# Nanobody mutations at the surface of a Trueperaceae resolvase

The target is a resolvase from Trueperaceae, and the sequence used may represent a single domain of the protein.

Target sequence: MVVGIDPGRNVGVAFVQPDGRLEQALIITLDQLATLNIPLGATLVVGGGTGSESVQAVLRQRRLAFVVLDEHGTSLEASTLYFRDHPPRGLKRLIPKGLWWPPRPLDDYAAYAIALRYLAPNAGTSCG

The binder is a 124-residue nanobody (VHH), numbered sequentially rather than by an antibody convention.

Starting nanobody: QVQLQESGGGLVQAGGSLRLSCATSTHLSSFAAIAWFRQAPGKEREFVAVLHVKVNLTDYANSVKNRFTISRDNAKNTVYLQMNSLKPEDTAVYYCAAAKRFRGYYDEDEFDNWGQGTQVTVSS

Predicted starting complex, target first:
């Protein structure tokens, strides 16, 4: 299992199966990350953007290993993944895809995008 | 086939308390989330509370925060909703719902399995 983490003001967390299936997605606080139950043997992947150092500090304090990846462009990927899982219903299906907007922040789907980059062949890594 | 059964509803005076139970036919750890929804007459079903089972986190609708508490008993495969300081506005049919995958969305479409509901009536 891969756990993607989108750092920032709110922390996105995505639990992803090796085949890329999203098991669970959450938006949590940094304090909640300090006590979040993480499956044994999971690979943690943290985005390198704003707030990454605070997330990394929490994970180090918990003695959890992690990989840091570049999160450039994950906001667009998050929107695409969100609407794949939550297609518009009713008359909203008639709106062109370029005009769709999510009803909420997608920090959790950004974390999903980060996890998928780790699973993809060209994943960048750095030790933390 | 997963089955959910609510119990513990009834009539209560405003300011009173009730505890709802949701018994599941499988171990609670098989779910990502178990939630309570409610539906008042003539209104859409609305989110009340969720237990993120695997990660052990809870969340609540703003209207019930600090009055309602969601909890569990793993040995009994049961999730509870403790409802304190009840108001007439809390009158509704309360539904238990479970999701094997949770994709960050408190809409009823996220939940795969539903109970039949239990009536809660709060009189003034």
């Amino acid at each position: 299992m891969v756990v993607g983490i989108d750092p920032g003001r709110n922390v996105g967390v995505a639990f992803v199966q090796p085949d890329g299936r999203l098991e669970q997605a959450l938006i949590i606080t940094l304090d909640q990350l300090a006590t979040l139950n993480i499956p044994l043997g999971a690979t943690l992947v943290v985005g390198g953007g704003t707030g990454s150092e605070s997330v990394q500090a929490v994970l180090r304090q918990r003695r959890l290993a992690f990989v840091v990846l570049d999160e450039h462009g994950t906001s667009l990927e998050a929107s695409t993944l969100y609407f794949r899982d939550h297609p518009p219903r009713g008359l909203k299906r008639l709106i062109p895809k370029g005009l769709w907007w999510p009803p909420r922040p997608l920090d959790d789907y950004a974390a999903y995008a980060i996890a998928l980059r780790y699973l993809a062949p060209n994943a960048g890594t750095s030790c933390g | 086939q997963v089955q959910l059964q609510e119990s513990g509803g009834g009539l209560v005076q405003a300011g009173g308390s009730l505890r709802l139970s949701c018994a599941t036919s499988t171990h609670l750890s098989s779910f990502a989330a178990i939630a309570w929804f409610r539906q008042a007459p003539g209104k859409e079903r609305e989110f009340v509370a969720v237990l993120h089972v695997k990660v052990n986190l809870t969340d609540y609708a703003n209207s019930v925060k600090n009055r309602f508490t969601i909890s569990r008993d793993n040995a009994k495969n049961t999730v509870y909703l403790q409802m304190n300081s009840l108001k007439p506005e809390d009158t509704a049919v309360y539904y238990c719902a479970a999701a094997k995958r949770f994709r960050g969305y408190y809409d009823e479409d996220e939940f795969d399995n539903w109970g039949q509901g239990t009536q809660v009536t709060v009189s003034s």

The site on the target includes a strand running from Glu23 through Leu26, the nonpolar residues Phe15 and Leu36, and a region of helices and loops containing Tyr82, Asp85, His86, Arg89 and Arg104. The starting nanobody meets the target through its CDR2 and CDR3 loops.

All structures and effects on binding described here come from computational prediction, not from experiment. Mutations are always in the nanobody. Each mutant is built from and compared with the reference, the best design up to that point.

## CDR3 and its polar surroundings

Mutating tyrosine 105 to leucine improves predicted binding. In this CDR3 position the tyrosine only grazes the target's Arg104, whereas leucine rests against the target's Tyr82 and His86. The smaller side chain probably fits more easily beside these rings. Leu105 is carried into the reference.

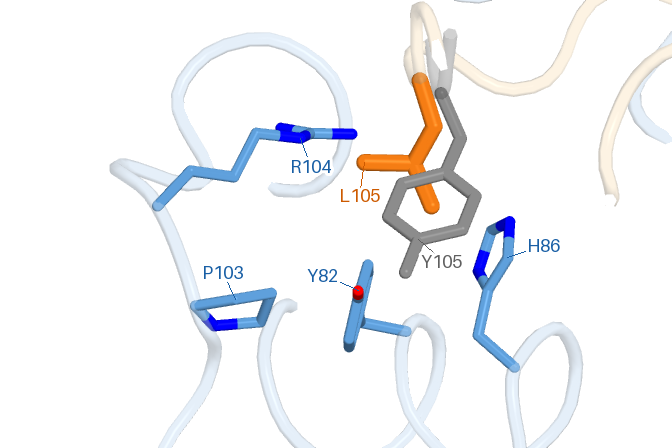
Tyrosine 105 to leucine near the target's Tyr82, His86 and Arg104, with the old side chain gray, the new one orange and target residues blue. Here and below, any dashes link polar atoms that lie close in one sampled model; a bond that most other predictions lack is treated as absent in the text.

A mutant combining arginine 103 to glutamine with aspartate 109 to glutamine scores far below the reference. Arg103 normally lies against the target's Leu22 and Asp85, and Asp109 forms a salt bridge with the target's Arg89. With both CDR3 charges removed, no reliable complex is predicted, and this mutant cannot show which mutation matters more.

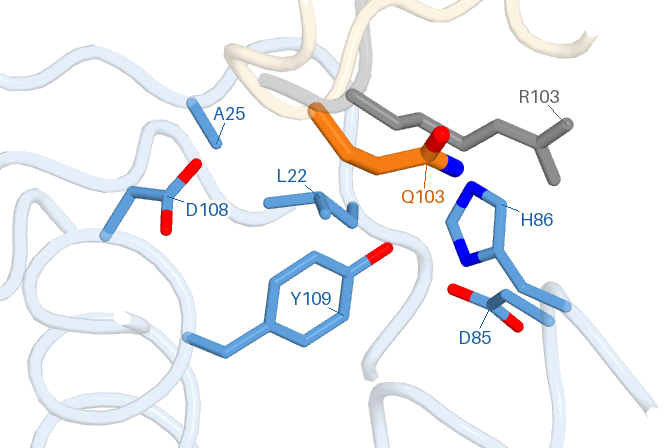
Arginine 103 to glutamine, with the target's Leu22, Asp85, His86 and Tyr109.

Changing arginine 101 to histidine is strongly disfavored by the calculation. The arginine hydrogen-bonds to the backbone of the target's Leu22 and touches Glu23, although it also sits near the like-charged Arg21. The mutant cannot be placed on the target with confidence, so the structural cause is uncertain.

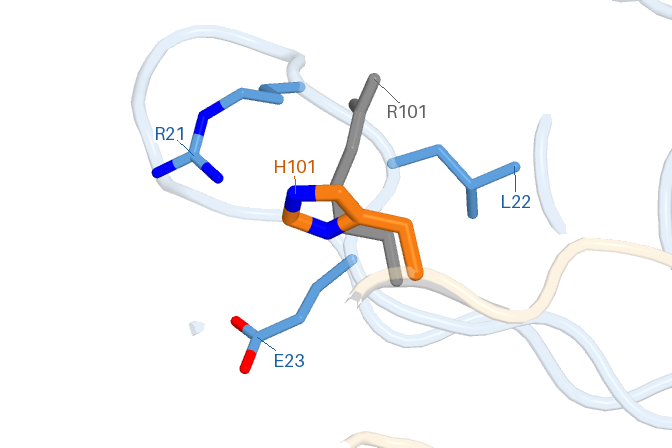
Arginine 101 to histidine, with the target's Arg21, Leu22 and Glu23.

## CDR2 and CDR3 around the target strand

The mutation of lysine 54 to serine underperforms in silico. The backbone of this CDR2 lysine hydrogen-bonds to the target's Asn37, while serine bonds to Gln24 instead. The switch of partners suggests that the loop settles differently, with no net benefit from the new bond.

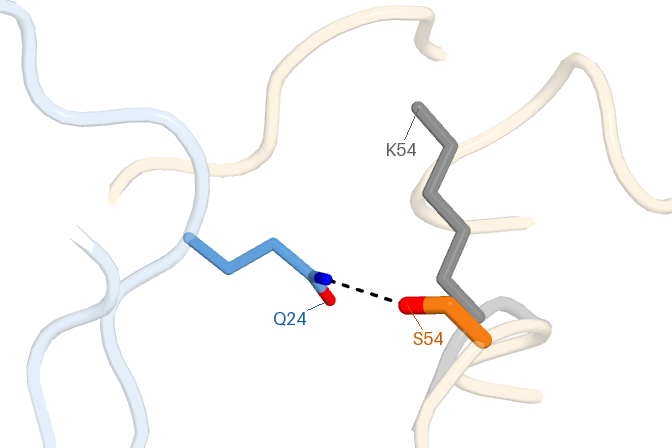
Lysine 54 to serine, with the target's Gln24.

When threonine 58 to valine is paired with arginine 101 to isoleucine, predicted binding is greatly reduced. Thr58, in CDR2, only brushes the target's Gln32, while Arg101 engages Leu22 and Glu23. Both replacements are branched and nonpolar, but no dependable arrangement emerges to show their separate effects.

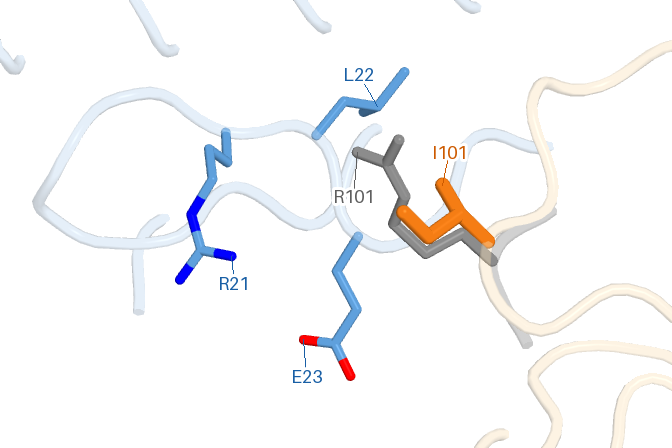
Arginine 101 to isoleucine, with the target's Arg21, Leu22 and Glu23.

Mutating histidine 52 to asparagine gives a design that scores below the reference. The CDR2 histidine lies against the target's Leu26, and asparagine trades this for a hydrogen bond to Gln24. CDR3 also adjusts: Arg103 gains a salt bridge to the target's Asp85, but Leu105 leaves His86. The new polar contacts apparently do not make up for the lost packing.

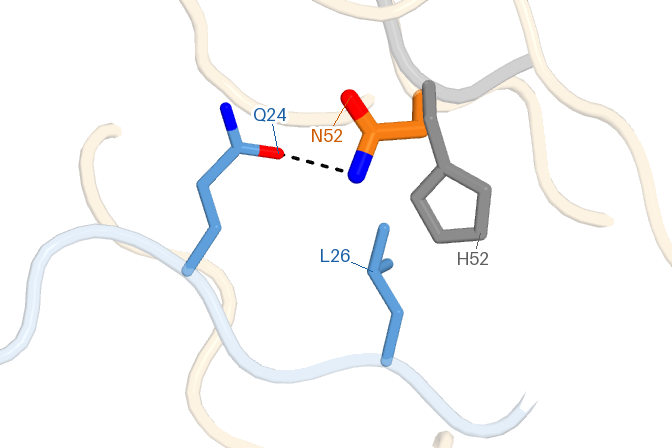
Histidine 52 to asparagine, with the target's Gln24 and Leu26.

Together, arginine 101 to lysine and leucine 105 to phenylalanine underperform by a wide margin in silico. Lysine keeps the charge beside the target's Glu23 but offers fewer hydrogen-bonding options, and phenylalanine adds bulk where leucine meets the target's Tyr82 and His86. The prediction does not settle on a complex, and either mutation could be responsible.

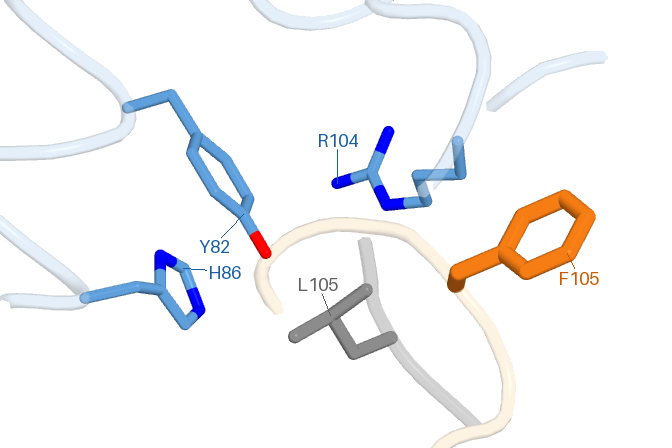
Leucine 105 to phenylalanine, with the target's Tyr82, His86 and Arg104.

The calculation strongly disfavors histidine 52 to tyrosine. No trustworthy binding mode remains, so it is unclear whether the larger ring could replace histidine against the target's Leu26. Taken with the asparagine mutant, this suggests that the position suits a compact ring.

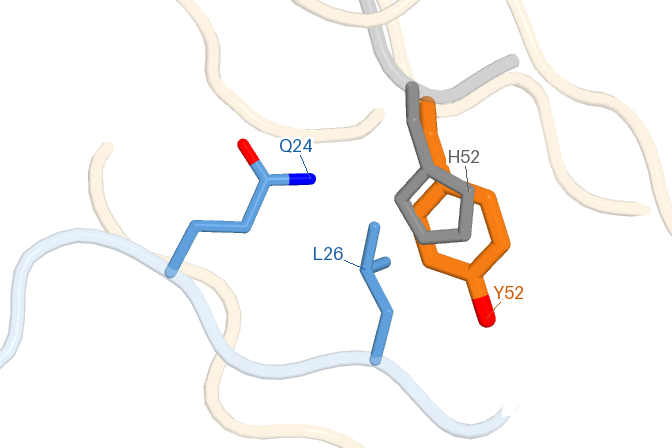
Histidine 52 to tyrosine, with the target's Gln24 and Leu26.

Combining leucine 57 to tyrosine with phenylalanine 102 to methionine reduces predicted binding. In CDR2, Tyr57 keeps the leucine's contacts with the target's Gln32 and Leu36, reaches Leu26 and Ile28, and hydrogen-bonds to Gln32. In CDR3, Met102 preserves the backbone hydrogen bonds to the target's Glu23 and Ala25 but touches Gln24 in place of Leu26. Leu105 also loses the target's His86. These losses may outweigh the tyrosine's wider reach, though neither mutation is isolated here.

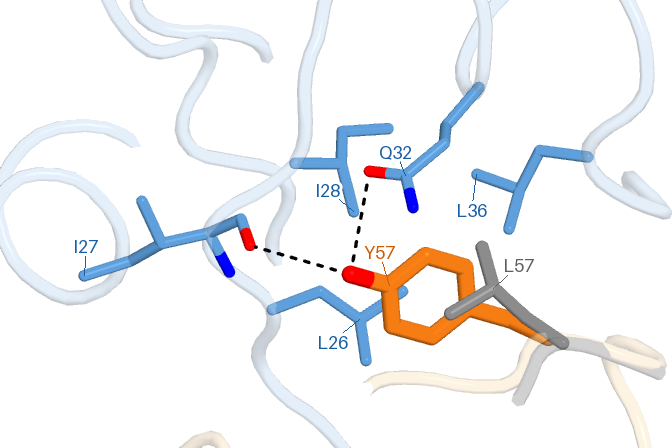
Leucine 57 to tyrosine, with the target's Leu26, Ile28, Gln32 and Leu36.

## CDR1 and CDR3

The mutant carrying serine 30 to aspartate and aspartate 109 to glutamine outperforms the reference in silico. Position 30, in CDR1, has no persistent target contact in either form. Gln109 gives up the salt bridge and only skims the target's Arg89, while the neighboring Glu110 comes to rest against the target's His86. The contacts do not clearly explain the gain or assign it to one mutation. Both mutations enter the reference.

Because Gln109 is tolerated here, the earlier drop with the paired glutamines more likely reflects the loss of Arg103, although that mutation is not tested alone.

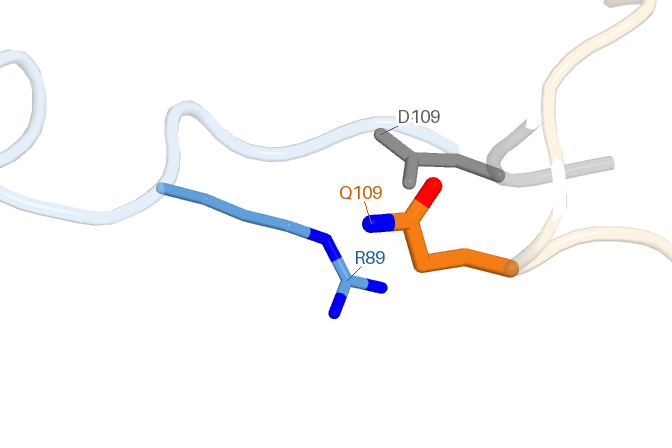
Aspartate 109 to glutamine, with the target's Arg89.

With alanine 33 to valine and phenylalanine 102 to tyrosine, predicted binding is essentially unchanged. Neither residue at CDR1 position 33 makes lasting contact with the target. Tyr102 retains the backbone bonds to the target's Glu23 and Ala25 and still covers Leu26, as expected of a similar ring. The reference stays as it is.

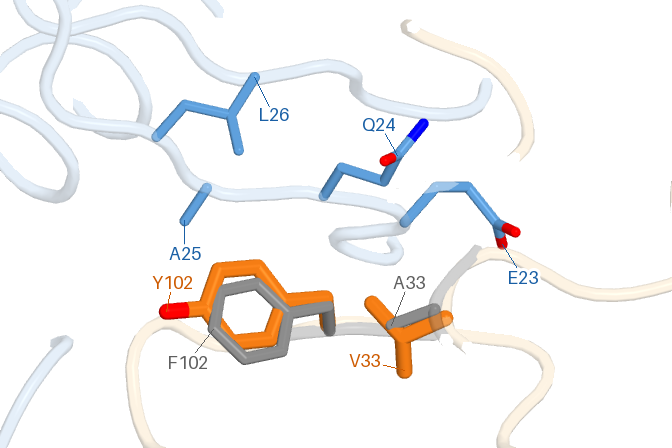
Phenylalanine 102 to tyrosine and alanine 33 to valine, with the target strand from Glu23 to Leu26.

## CDR3 between the strand and the helices

Leucine 105 to asparagine is strongly favored by the calculation. In the current reference, leucine simply leans on the target's His86. Asparagine keeps that contact and hydrogen-bonds to the target's Tyr82, His86 and Arg104, although the nanobody's Gly104 loses its backbone bond to Arg104. A short amide can both donate and accept hydrogen bonds, so it probably suits this polar cluster better than leucine or the bulky original tyrosine. Asn105 is carried forward.

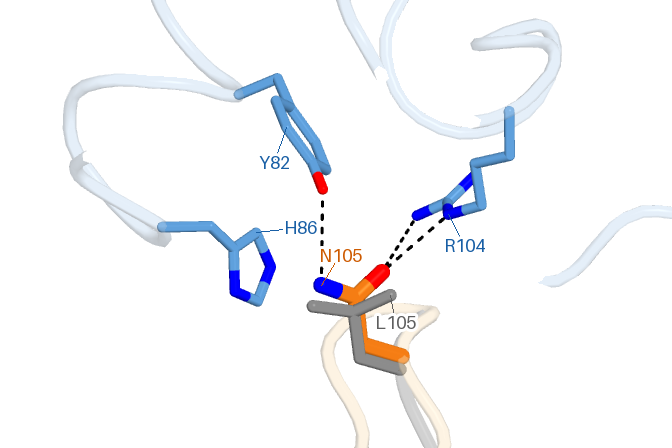
Leucine 105 to asparagine, with the target's Tyr82, His86 and Arg104.

Mutating arginine 101 to tyrosine scores about level with the reference and is not retained. Tyrosine still touches the target's Arg21 and Glu23, giving up the bond to the Leu22 backbone but also removing the like-charge pairing with Arg21. The nanobody's Lys54 gains a salt bridge to Glu23. These effects may offset one another, and arginine is evidently replaceable in this background.

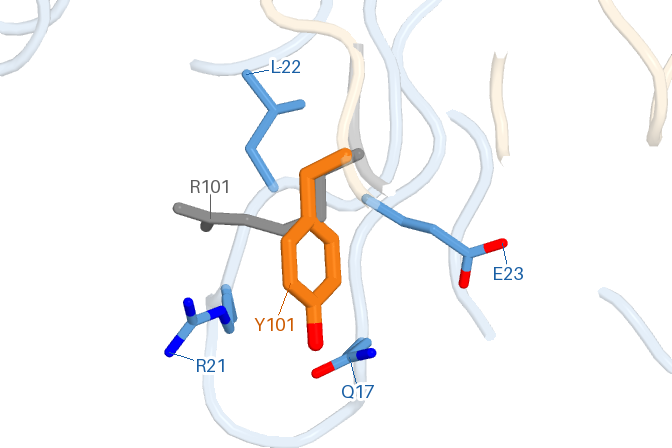
Arginine 101 to tyrosine, with the target's Arg21, Leu22 and Glu23.

On its own, phenylalanine 102 to methionine underperforms in silico. The backbone bonds to the target's Glu23 and Ala25 survive, but the side chain no longer meets Leu26, and the nanobody's Glu110 loses the target's His86. Polar contacts gained elsewhere do not compensate. A flexible chain seems a poor substitute for a flat ring here, which may also account for the earlier methionine double mutant.

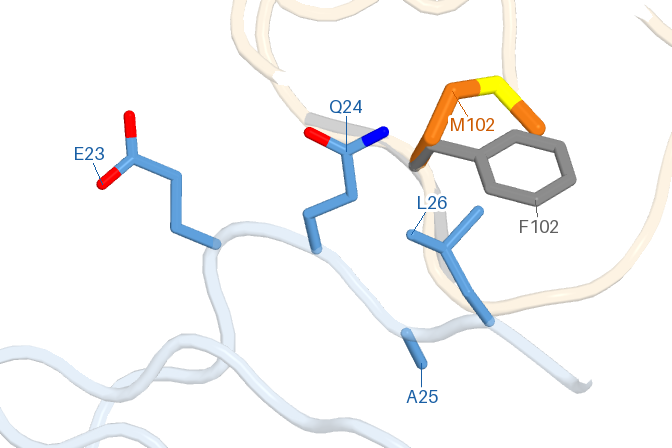
Phenylalanine 102 to methionine, with the target strand from Glu23 to Leu26.

Glycine 104 to asparagine scores far below the reference. The glycine lies lightly beside the target's Ala25, Arg104 and Asp108. Asparagine presses against the first two and hydrogen-bonds to Arg104 and Asp108, but the nanobody's Phe102 and Leu57 lose their respective contacts with the target's Leu26 and Leu36. Making room for a side chain probably displaces this nonpolar packing.

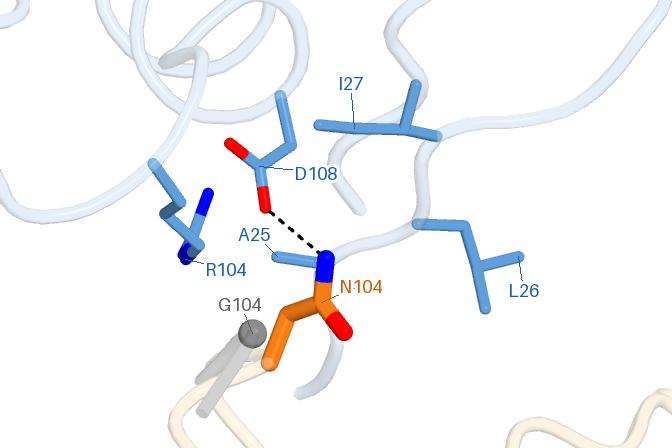
Glycine 104 to asparagine, with the target's Ala25, Arg104 and Asp108.

Predicted binding is sharply reduced by phenylalanine 102 to serine. The backbone again bonds to the target's Glu23 and Ala25, but the small polar side chain touches Gln24 and leaves Leu26. As with methionine, the nanobody's Glu110 slips off the target's His86. Backbone pairing alone appears insufficient, and the larger drop fits the greater loss of nonpolar surface.

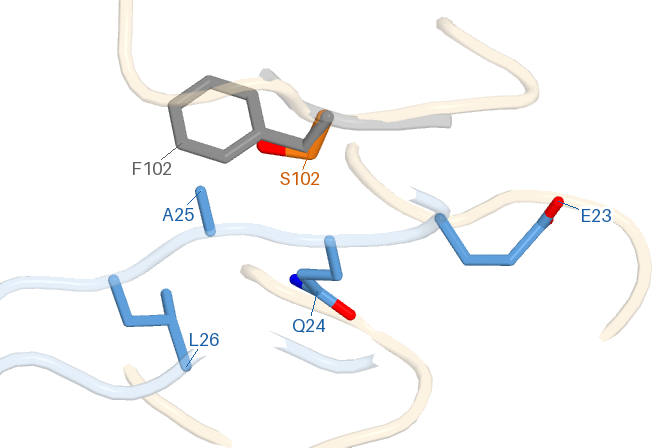
Phenylalanine 102 to serine, with the target strand from Glu23 to Leu26.

The calculation is roughly indifferent to arginine 101 to isoleucine combined with phenylalanine 102 to tryptophan. Of the arginine's target partners, isoleucine keeps only Glu23. Tryptophan maintains the backbone pairing, spans the target's Gln24 and Leu26, and adds a hydrogen bond to the Ala25 backbone. The pair is not retained. Ile101 also appears in an earlier, strongly disfavored mutant, so its effect may depend on the accompanying residues.

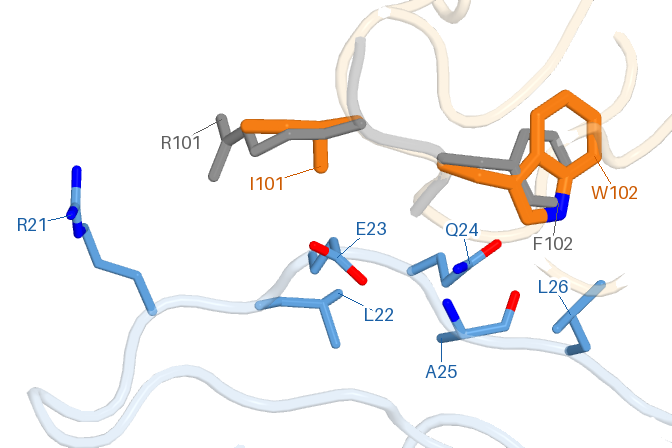
Phenylalanine 102 to tryptophan and arginine 101 to isoleucine, with the target's Arg21 through Leu26.

The mutation of glutamate 110 to arginine falls far below the reference in silico. Glutamate lies against the target's His86 and hydrogen-bonds to it, whereas the mutant yields no credible complex. A longer, positive side chain may be unwelcome near His86 and the target's arginines, though this remains an inference.

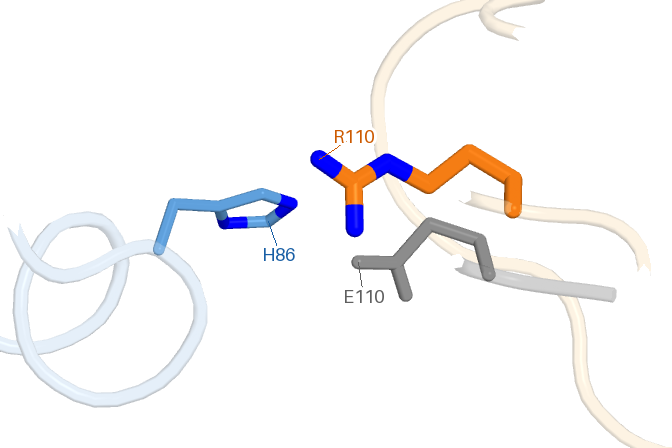
Glutamate 110 to arginine, with the target's His86.

## The complete interface

The best design overall carries serine 30 to aspartate, tyrosine 105 to asparagine (by way of leucine) and aspartate 109 to glutamine. It scores far above the starting nanobody, and its interface is predicted with confidence.

Final nanobody: QVQLQESGGGLVQAGGSLRLSCATSTHLSDFAAIAWFRQAPGKEREFVAVLHVKVNLTDYANSVKNRFTISRDNAKNTVYLQMNSLKPEDTAVYYCAAAKRFRGNYDEQEFDNWGQGTQVTVSS

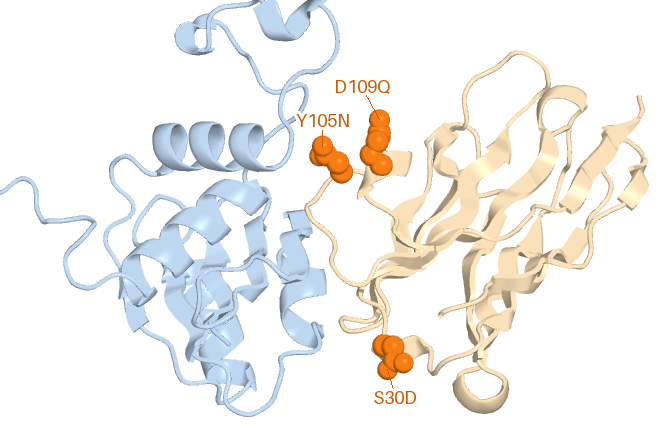
The whole final complex, with the target pale blue, the nanobody pale orange and side chains that differ from the start shown as orange spheres.

Along the target strand, the predictions favor backbone pairing with Glu23 and Ala25 from nanobody position 102, together with an aromatic side chain that covers Leu26. Phenylalanine serves well, and tyrosine and tryptophan are tolerated in double mutants. In CDR2, His52, Val55 and Leu57 cover the target surface formed by Phe15, Leu26, Gln32 and Leu36. Histidine is preferred at 52, and lysine over serine at 54.

Around the target's His86, the predictions favor polar side chains: a short amide at nanobody position 105 that also reaches the target's Tyr82 and Arg104, and glutamate at 110. Glycine is preferred at 104, and Arg103 is probably worth keeping beside the target's Leu22 and Asp85. Position 101 accepts some alternatives to arginine, apparently depending on context, and the salt bridge to the target's Arg89 is dispensable in the combination tested.

The predictions argue against methionine or serine at nanobody position 102, asparagine or tyrosine at 52, added bulk at 104 and arginine at 110. More generally, they disfavor new hydrogen bonds that come at the cost of packing against the target's Leu26 and Leu36.